Mutations in a minibinder against a VOC domain-containing protein

Target, a VOC domain-containing protein (possibly one domain of it): MDGRFTVARWLPYAARPANTPECCMLSHVMVGSNDIARSKTFYDTLLGSVFGAPAAFVNQANSGHTRLFYRHAGSSFCVSEPIDDAPASPGNGTTVGFVCDSPEQVRAFHDAAVAAGATSIEEPPGLRDSTMGPTWLAYVRDPDGNKLCAIHRP

Starting binder: PPDETPEEREERQARDLAELIVLAIQLGGNPLTIKPPPDAPKTESFLDRLERHARARGVPIDPKVRRQLKQ

Computed backbone of the complex, before any changes:
Amino acid sequence: MDGRFTVARWLPYAARPANTPECCMLSHVMVGSNDIARSKTFYDTLLGSVFGAPAAFVNQANSGHTRLFYRHAGSSFCVSEPIDDAPASPGNGTTVGFVCDSPEQVRAFHDAAVAAGATSIEEPPGLRDSTMGPTWLAYVRDPDGNKLCAIHRP
Amino acid sequence: PPDETPEEREERQARDLAELIVLAIQLGGNPLTIKPPPDAPKTESFLDRLERHARARGVPIDPKVRRQLKQ
């Protein structure tokens, strides 16, 4: 048996249309919640007001644990009660980045998140200079401490 | 998208919801415990599109689930 995993499945990235949903490396992101009803209120409000995303599709795992599923622009973001019933923790060093189409949307993300119960962290929403040009960033923690970033690259 | 027709929007919304249903089931979800998003369309045309997309991915929508999505 050839021990090589099917390398032909790994098409060159440049052979795919950029910025299409089918080009995304990640299937989804899933973060934990210690209060799923609070998380639903938070994310329905945030993602709905900033991106026009539908409210969560809610489903119970076969384990009985509740999950929230959001989809917008070809990306899926999920929130789950922890299956092992231990408290959810926000993975130190983890950040989930949300694409924004303008500096105004970065600020809107930050302000809507804080109004819905997030904590503003690090520096306020604003421009960050880099050798690659200006980037607009904002950082918040959701009510369970999960770190979120809103980013716009002109 | 800015030039999306209403029919294209309904198709996209149905495709996106079908993708979430399929993903949830693939991640160990119970297909009978679906709670419809309150802002999802509830028209027969939307539900027909939803079933088509889910069936194309091998996950037929249970009639009980379809009734729940109409509520």
């Amino acid at each position: 048996m050839d021990g090589r995993f099917t390398v032909a499945r790994w098409l060159p990235y440049a052979a795919r249309p950029a910025n299409t949903p089918e080009c995304c490396m990640l299937s989804h992101v899933m973060v934990g919640s210690n209060d799923i009803a609070r998380s639903k209120t938070f994310y329905d409000t945030l993602l709905g007001s900033v991106f026009g995303a539908p409210a969560a599709f809610v489903n119970q795992a076969n384990s009985g644990h509740t999950r929230l599923f959001y989809r917008h622009a070809g990306s899926s973001f999920c929130v789950s009660e922890p299956i092992d019933d231990a408290p959810a923790s926000p993975g130190n060093g983890t950040t989930v980045g949300f694409v924004c189409d303008s500096p105004e949307q970065v600020r809107a993300f930050h302000d809507a998140a804080v109004a819905a119960g997030a904590t503003s962290i690090e520096e306020p929403p604003g421009l960050r200079d880099s050798t690659m040009g200006p980037t607009w960033l904002a950082y918040v923690r959701d009510p369970d401490g999960n770190k979120l970033c809103a980013i716009h690259r002109p | 998208p800015p030039d999306e027709t209403p029919e294209e929007r309904e198709e996209r919304q149905a495709r996106d919801l079908a993708e979430l249903i399929v993903l949830a089931i693939q991640l160990g979800g119970n297909p009978l415990t679906i709670k419809p998003p309150p802002d999802a369309p509830k028209t027969e045309s939307f539900l027909d599109r939803l079933e088509r997309h889910a069936r194309a991915r091998g996950v037929p929508i249970d009639p009980k689930v379809r009734r729940q999505l109409k509520q």

All structures and outcomes below were predicted by computation, and none was measured.

1. Introduced into the starting binder, Glu19 to Tyr with Asp39 to Leu was a predicted setback for binding. On the binder's first helix, Tyr19 lay against target Arg71 as Glu19 had, while loop residue 39 lost its faint contact with target Pro54 and Ala55. Removing a negative charge beside arginine may have been costly, but the mutations were not separated. The starting design remained the reference, the best so far.

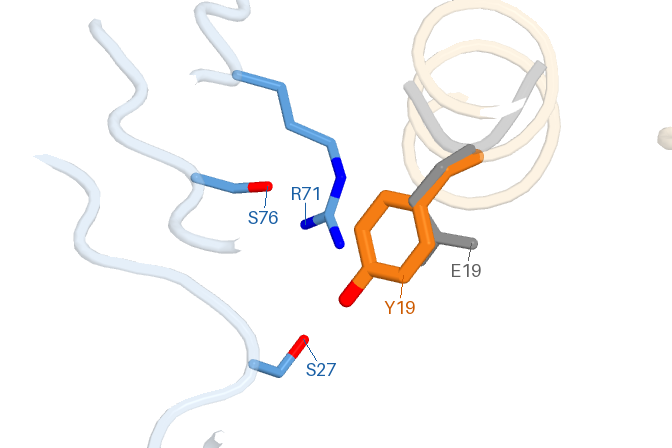
Glu19 to Tyr, with the old side chain gray, the new one orange, and target Ser27, Arg71 and Ser76 blue. Each close-up shows one of several predicted models, with close polar atoms joined by dashes; the text counts only contacts that most of the models share.

2. For predicted binding to the target, Leu23 to Tyr with Gly28 to Gln was harmful. Leu23, on the first helix, had rested against target His28 and Phe69, whereas tyrosine met target Ser76 instead. Loop residue 28 kept its backbone hydrogen bonds to target Asn62. The lost packing against aromatic rings seemed the likelier cause, and neither mutation was kept.

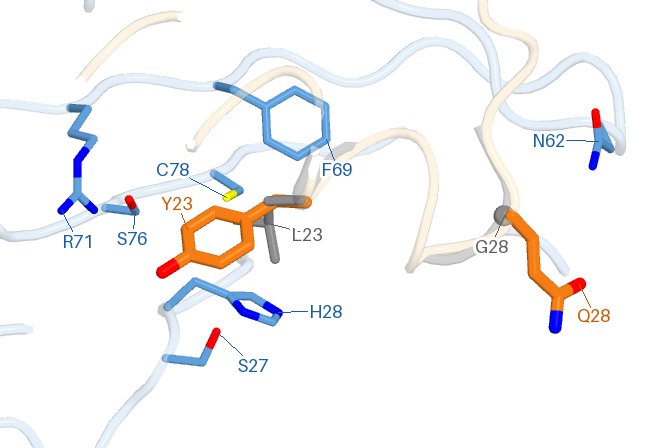
Leu23 to Tyr and Gly28 to Gln, with target His28, Asn62, Phe69 and Ser76.

3. Here Lys35 to Leu kept modelled binding steady. Both residues at this loop position leaned on target Val58 and hydrogen-bonded to its strand, backbone to backbone. Such pairing needs no particular side chain, which may explain the tolerance. The reference was unchanged.

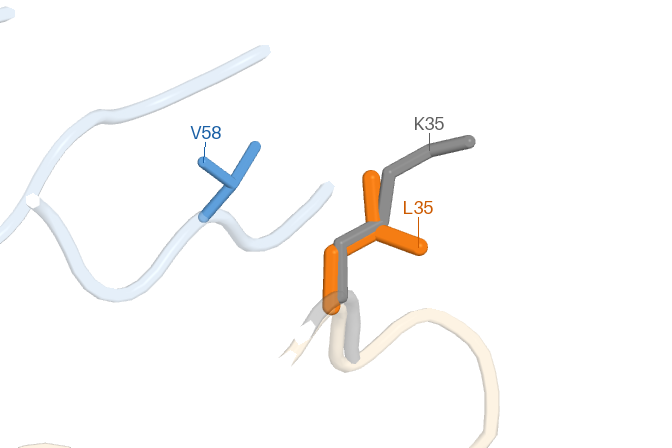
Lys35 to Leu beside target Val58.

4. After Ala24 to His and Leu27 to Gln, the binder showed a loss in predicted affinity relative to the reference. Within the first helix, His24 added contact with target Phe57 and hydrogen bonds to target Asn59 and Arg67. However, Gln27 gave up leucine's contact with target His28, and binder Asn30 lost its bond to target Asn59. The new bonds may not have repaid the cost of burying polar groups, and the pair was dropped.

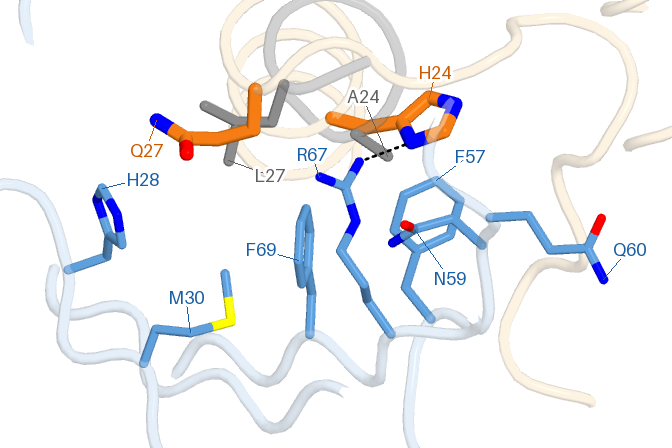
Ala24 to His and Leu27 to Gln, with target His28, Phe57, Asn59 and Arg67.

5. With Lys35 to Gln and Asp62 to Thr, the binder's computed affinity for the target rose. Gln35 held target Val58 just as lysine had, and binder loop residue 62 had no lasting target contact before or after. The contacts did not explain the gain, and neither mutation could be credited alone. Both were carried forward in the new reference.

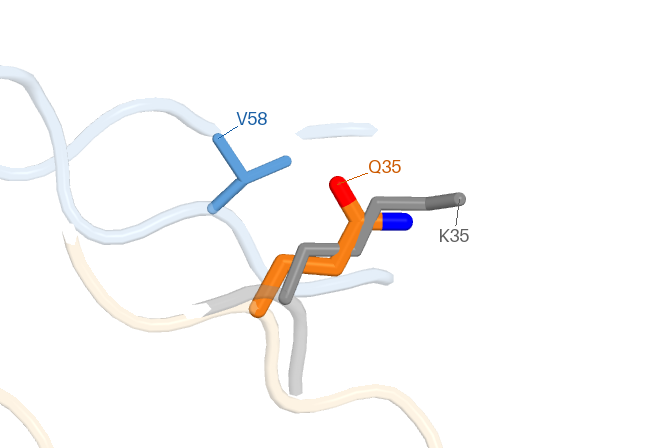
Lys35 to Gln beside target Val58.

6. Introduced into this reference, Leu27 to Met was a neutral change for predicted binding. Methionine preserved the contact with target His28 and the backbone hydrogen bond to target Arg67, and also reached target Met30. Another flexible, nonpolar side chain apparently served equally well, but it was not adopted.

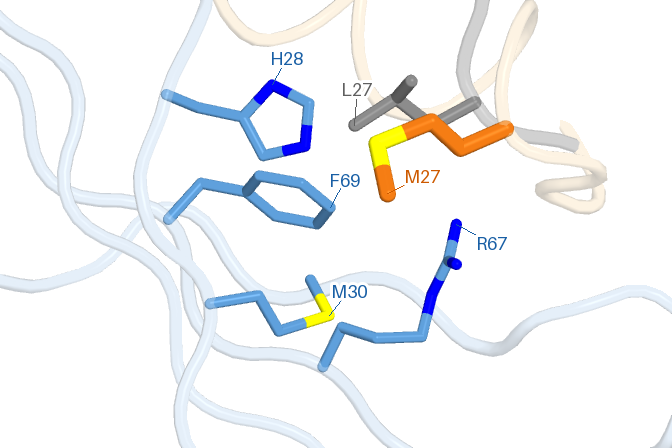
Leu27 to Met near target His28, Met30 and Arg67.

7. For modelled binding, Asn30 to Leu was harmful. This loop residue retained its backbone hydrogen bonds to target Asn59 and Gln60 and gained contact with target Asn62, so the contacts left the loss unexplained. Asparagine often favors turns and may have supported the loop's shape. Asn30 stayed.

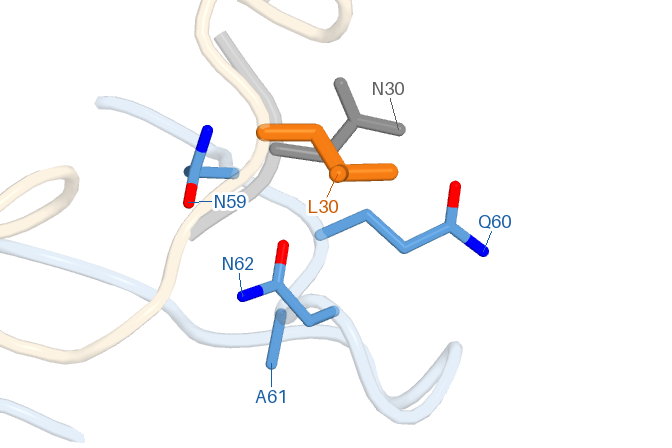
Asn30 to Leu near target Asn59, Gln60 and Asn62.

8. Here Arg55 to Lys left predicted binding level. This position on the second helix kept its positive charge and made no stable target contact in either form, consistent with the lack of effect. The reference stood.

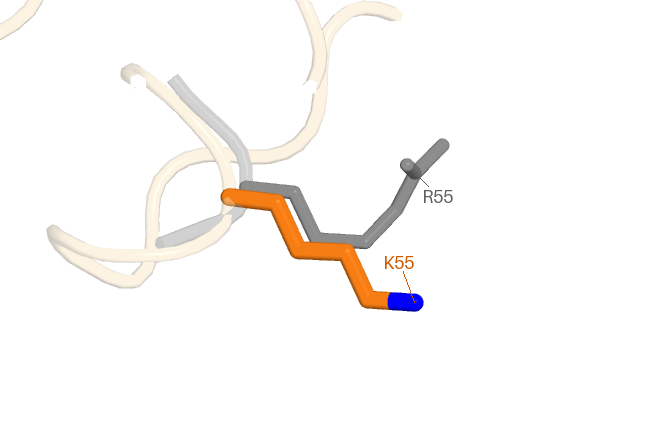
Arg55 to Lys, with no target residue close enough to draw.

9. After Pro36 to Trp, the binder lost computed affinity relative to the reference. The loop proline had only grazed target Ala56 and Phe57, and tryptophan found no lasting contact. Proline's rigid ring may have helped position its neighbors along the target strand. Pro36 was retained.

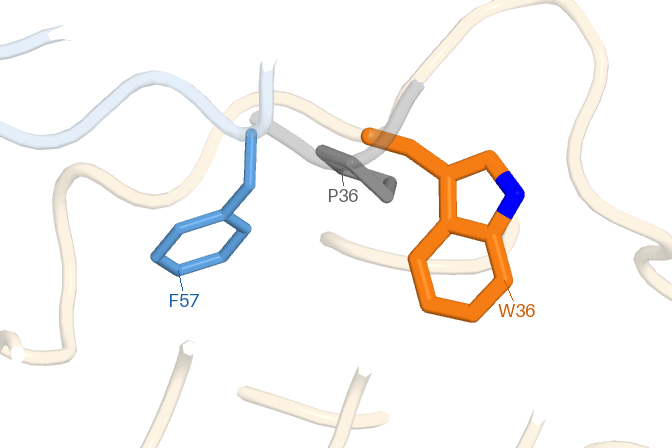
Pro36 to Trp near target Phe57.

10. With Thr33 to Leu and Asp39 to Trp, predicted affinity stayed where it was. In the loop, Leu33 replaced threonine's side-chain hydrogen bonds to target Asn59 and Gln60 with backbone ones. Trp39 settled against target Pro54 and Ala55 and bonded to the latter's backbone. Gains and losses may have cancelled, and the variant was set aside.

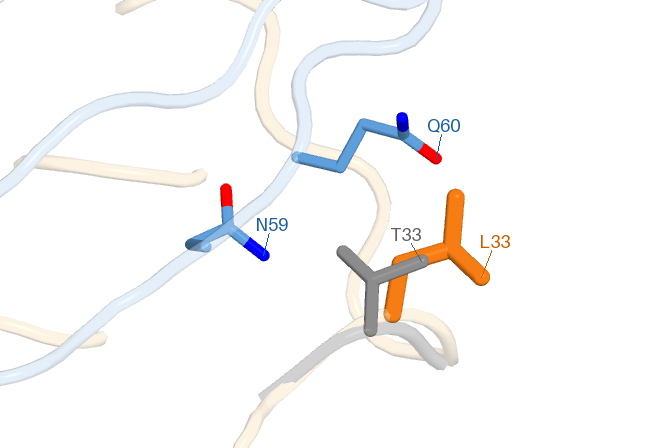
Thr33 to Leu beside target Asn59 and Gln60.

11. Introduced early in the first helix, Pro6 to Glu was neutral for modelled binding. Neither residue engaged the target, which probably explained why the added charge mattered little. The mutation was not kept.

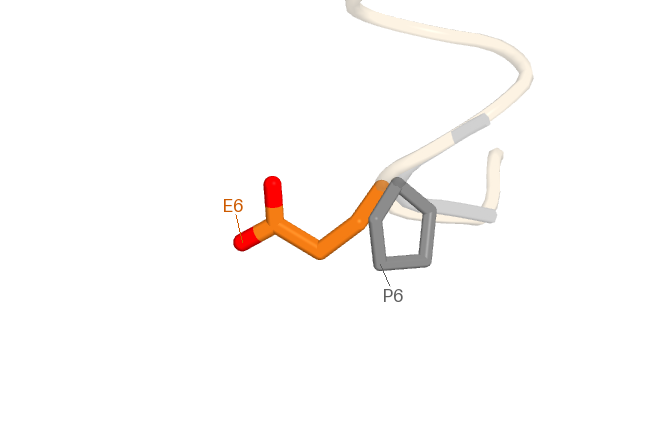
Pro6 to Glu, with no target residue near enough to show.

12. For predicted binding, Asp16 to His with Leu17 to Met was very harmful. On the first helix, Asp16 had formed a salt bridge with target Arg71, which histidine only brushed, and Met17 lost leucine's contact with target Phe57. Binder Leu20 also parted from target Tyr70. Binder Glu19 took up a salt bridge with that arginine, apparently too little compensation. The variant was discarded, with neither mutation's share known.

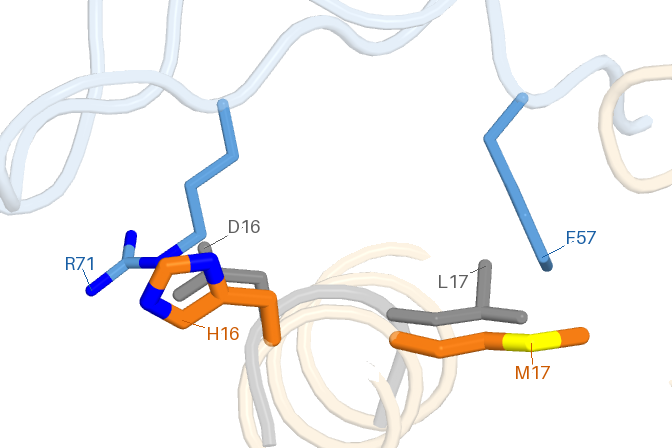
Asp16 to His and Leu17 to Met, with target Phe57 and Arg71.

13. Here Leu20 to Arg with Leu27 to Ala sharply lowered predicted binding. Leu20, on the first helix, had nestled among target Phe57, Phe69, Tyr70 and Arg71, and Leu27 against target His28. The variant could not be placed reliably, so its contacts were unknown. A positive charge plausibly suited this aromatic, arginine-flanked patch poorly, while alanine offered less packing surface. The reference held.

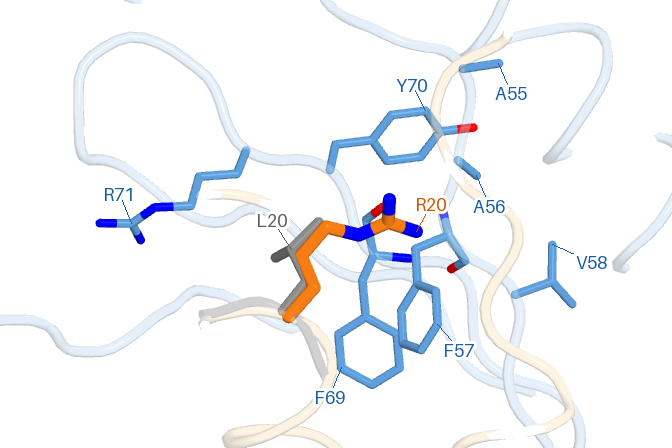
Leu20 to Arg, laid onto the reference pose, with target Phe57, Phe69, Tyr70 and Arg71.

14. After Leu27 to Gln and Gln35 to Trp, the binder showed lower modelled affinity than the reference. Trp35 spread from target Val58 onto Asn59 and Gln60, and binder Thr33 switched to a backbone bond with target Asn59. Gln27 again lost target His28, as in variant 4, suggesting a preference for nonpolar residues there, although this mutation was never tried alone. Both changes were dropped.

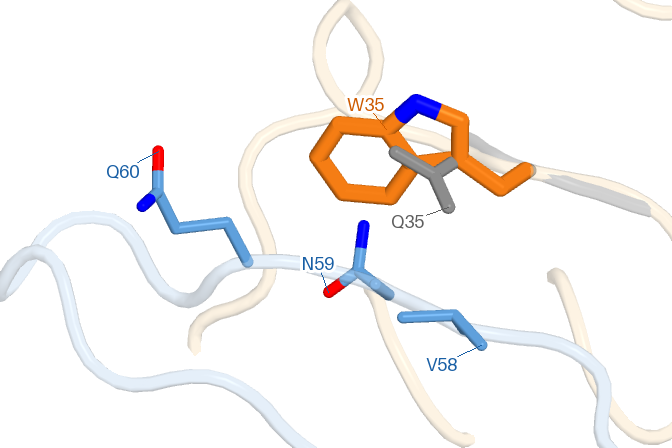
Gln35 to Trp along target Val58, Asn59 and Gln60.

15. With Leu20 to Gly and Leu27 to Gly, computed affinity fell. Gly20 scarcely reached target Phe57 and Phe69, and Gly27 kept only the backbone bond to target Arg67. Lost hydrophobic packing probably contributed, and glycine may also have loosened the helix. Both leucines stayed.

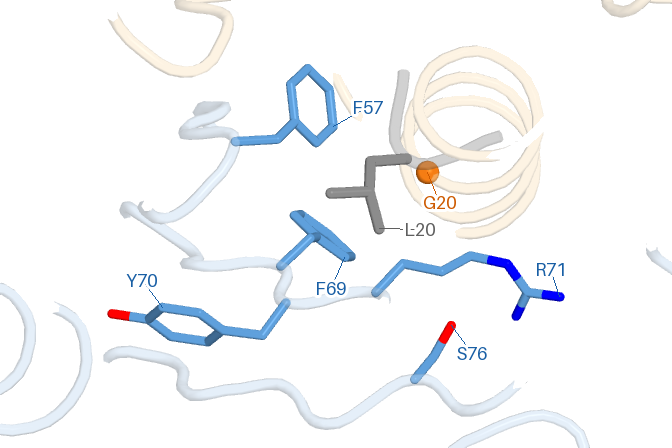
Leu20 to Gly facing target Phe57, Phe69, Tyr70 and Arg71.

16. Introduced together, Glu19 to Gln and Leu20 to Val were a setback for predicted binding. Gln19 gained a hydrogen bond to target Arg71 but lacked the complementary charge. The shorter Val20 still touched target Phe57, Phe69 and Arg71 but missed Tyr70. Either change could have caused the loss, and neither was kept.

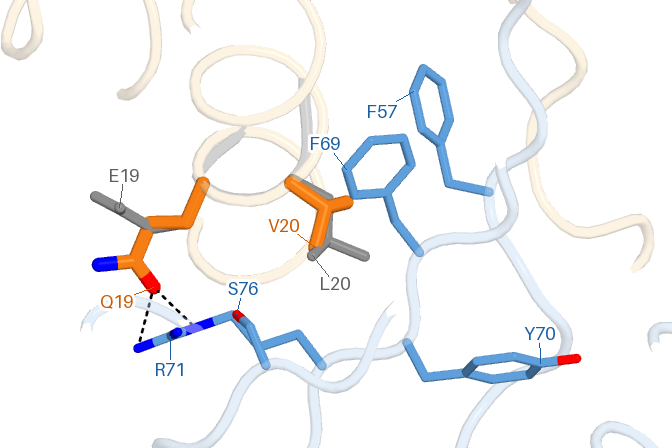
Leu20 to Val and Glu19 to Gln, with target Phe57, Phe69, Tyr70 and Arg71.

17. For modelled binding, Leu20 to Ala with Ala24 to Glu was severely harmful. No trustworthy bound arrangement emerged, leaving only the old contacts as a guide. Ala24 had sat against target Asn59 and Phe69, where a larger, charged residue may have fitted badly, and trimming Leu20 presumably uncovered the target's aromatic patch. The variant was rejected.

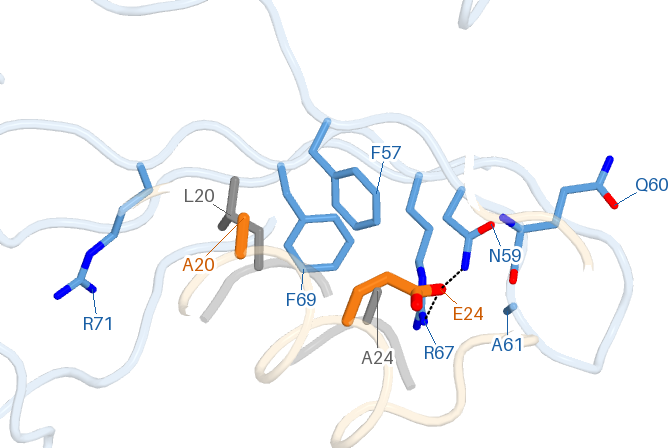
Ala24 to Glu and Leu20 to Ala, with target Phe57, Asn59, Arg67 and Phe69.

18. Here Ile34 to Phe greatly raised predicted binding. The loop isoleucine had touched target Phe57, and phenylalanine kept that contact while extending to target Asn59. That asparagine lost its contact with binder Ala24 and its hydrogen bonds with binder Asn30 and Thr33. A broad ring lying against the strand and its phenylalanine apparently outweighed those losses. This variant became the reference.

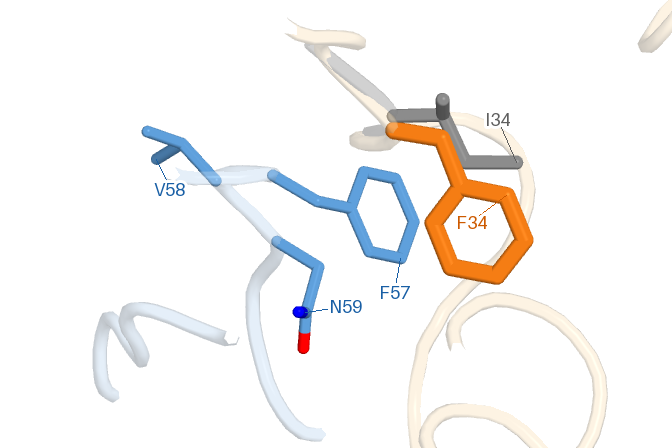
Ile34 to Phe against target Phe57, Val58 and Asn59.

The best design carried Ile34 to Phe, Lys35 to Gln and Asp62 to Thr, and was predicted to bind far better than the start.

Final binder: PPDETPEEREERQARDLAELIVLAIQLGGNPLTFQPPPDAPKTESFLDRLERHARARGVPITPKVRRQLKQ

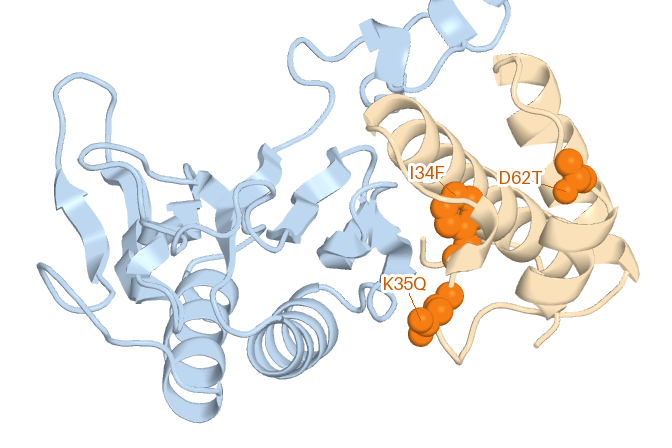
The final complex, with the target pale blue, the binder pale orange, and side chains that differ from the start as orange spheres.

Overall, the predictions favored a nonpolar helix face over target Phe57, Phe69 and His28, formed by binder Leu17, Leu20, Ile21, Leu23, a small Ala24, and leucine or methionine at 27, with acidic Asp16 and Glu19 beside target Arg71. Most evidence for this face came from paired mutations. In the binder's loop, they favored phenylalanine at 34, the clearest single gain, along with Asn30, Pro36 and backbone pairing to target Val58, Gln60 and Asn62, while binder position 35 accepted several side chains. They disfavored variants that shrank or charged binder Leu20, put larger polar residues at 23 or 24, made 27 small or polar, or removed either helix acid. Extra contacts alone were no assurance of better predicted binding.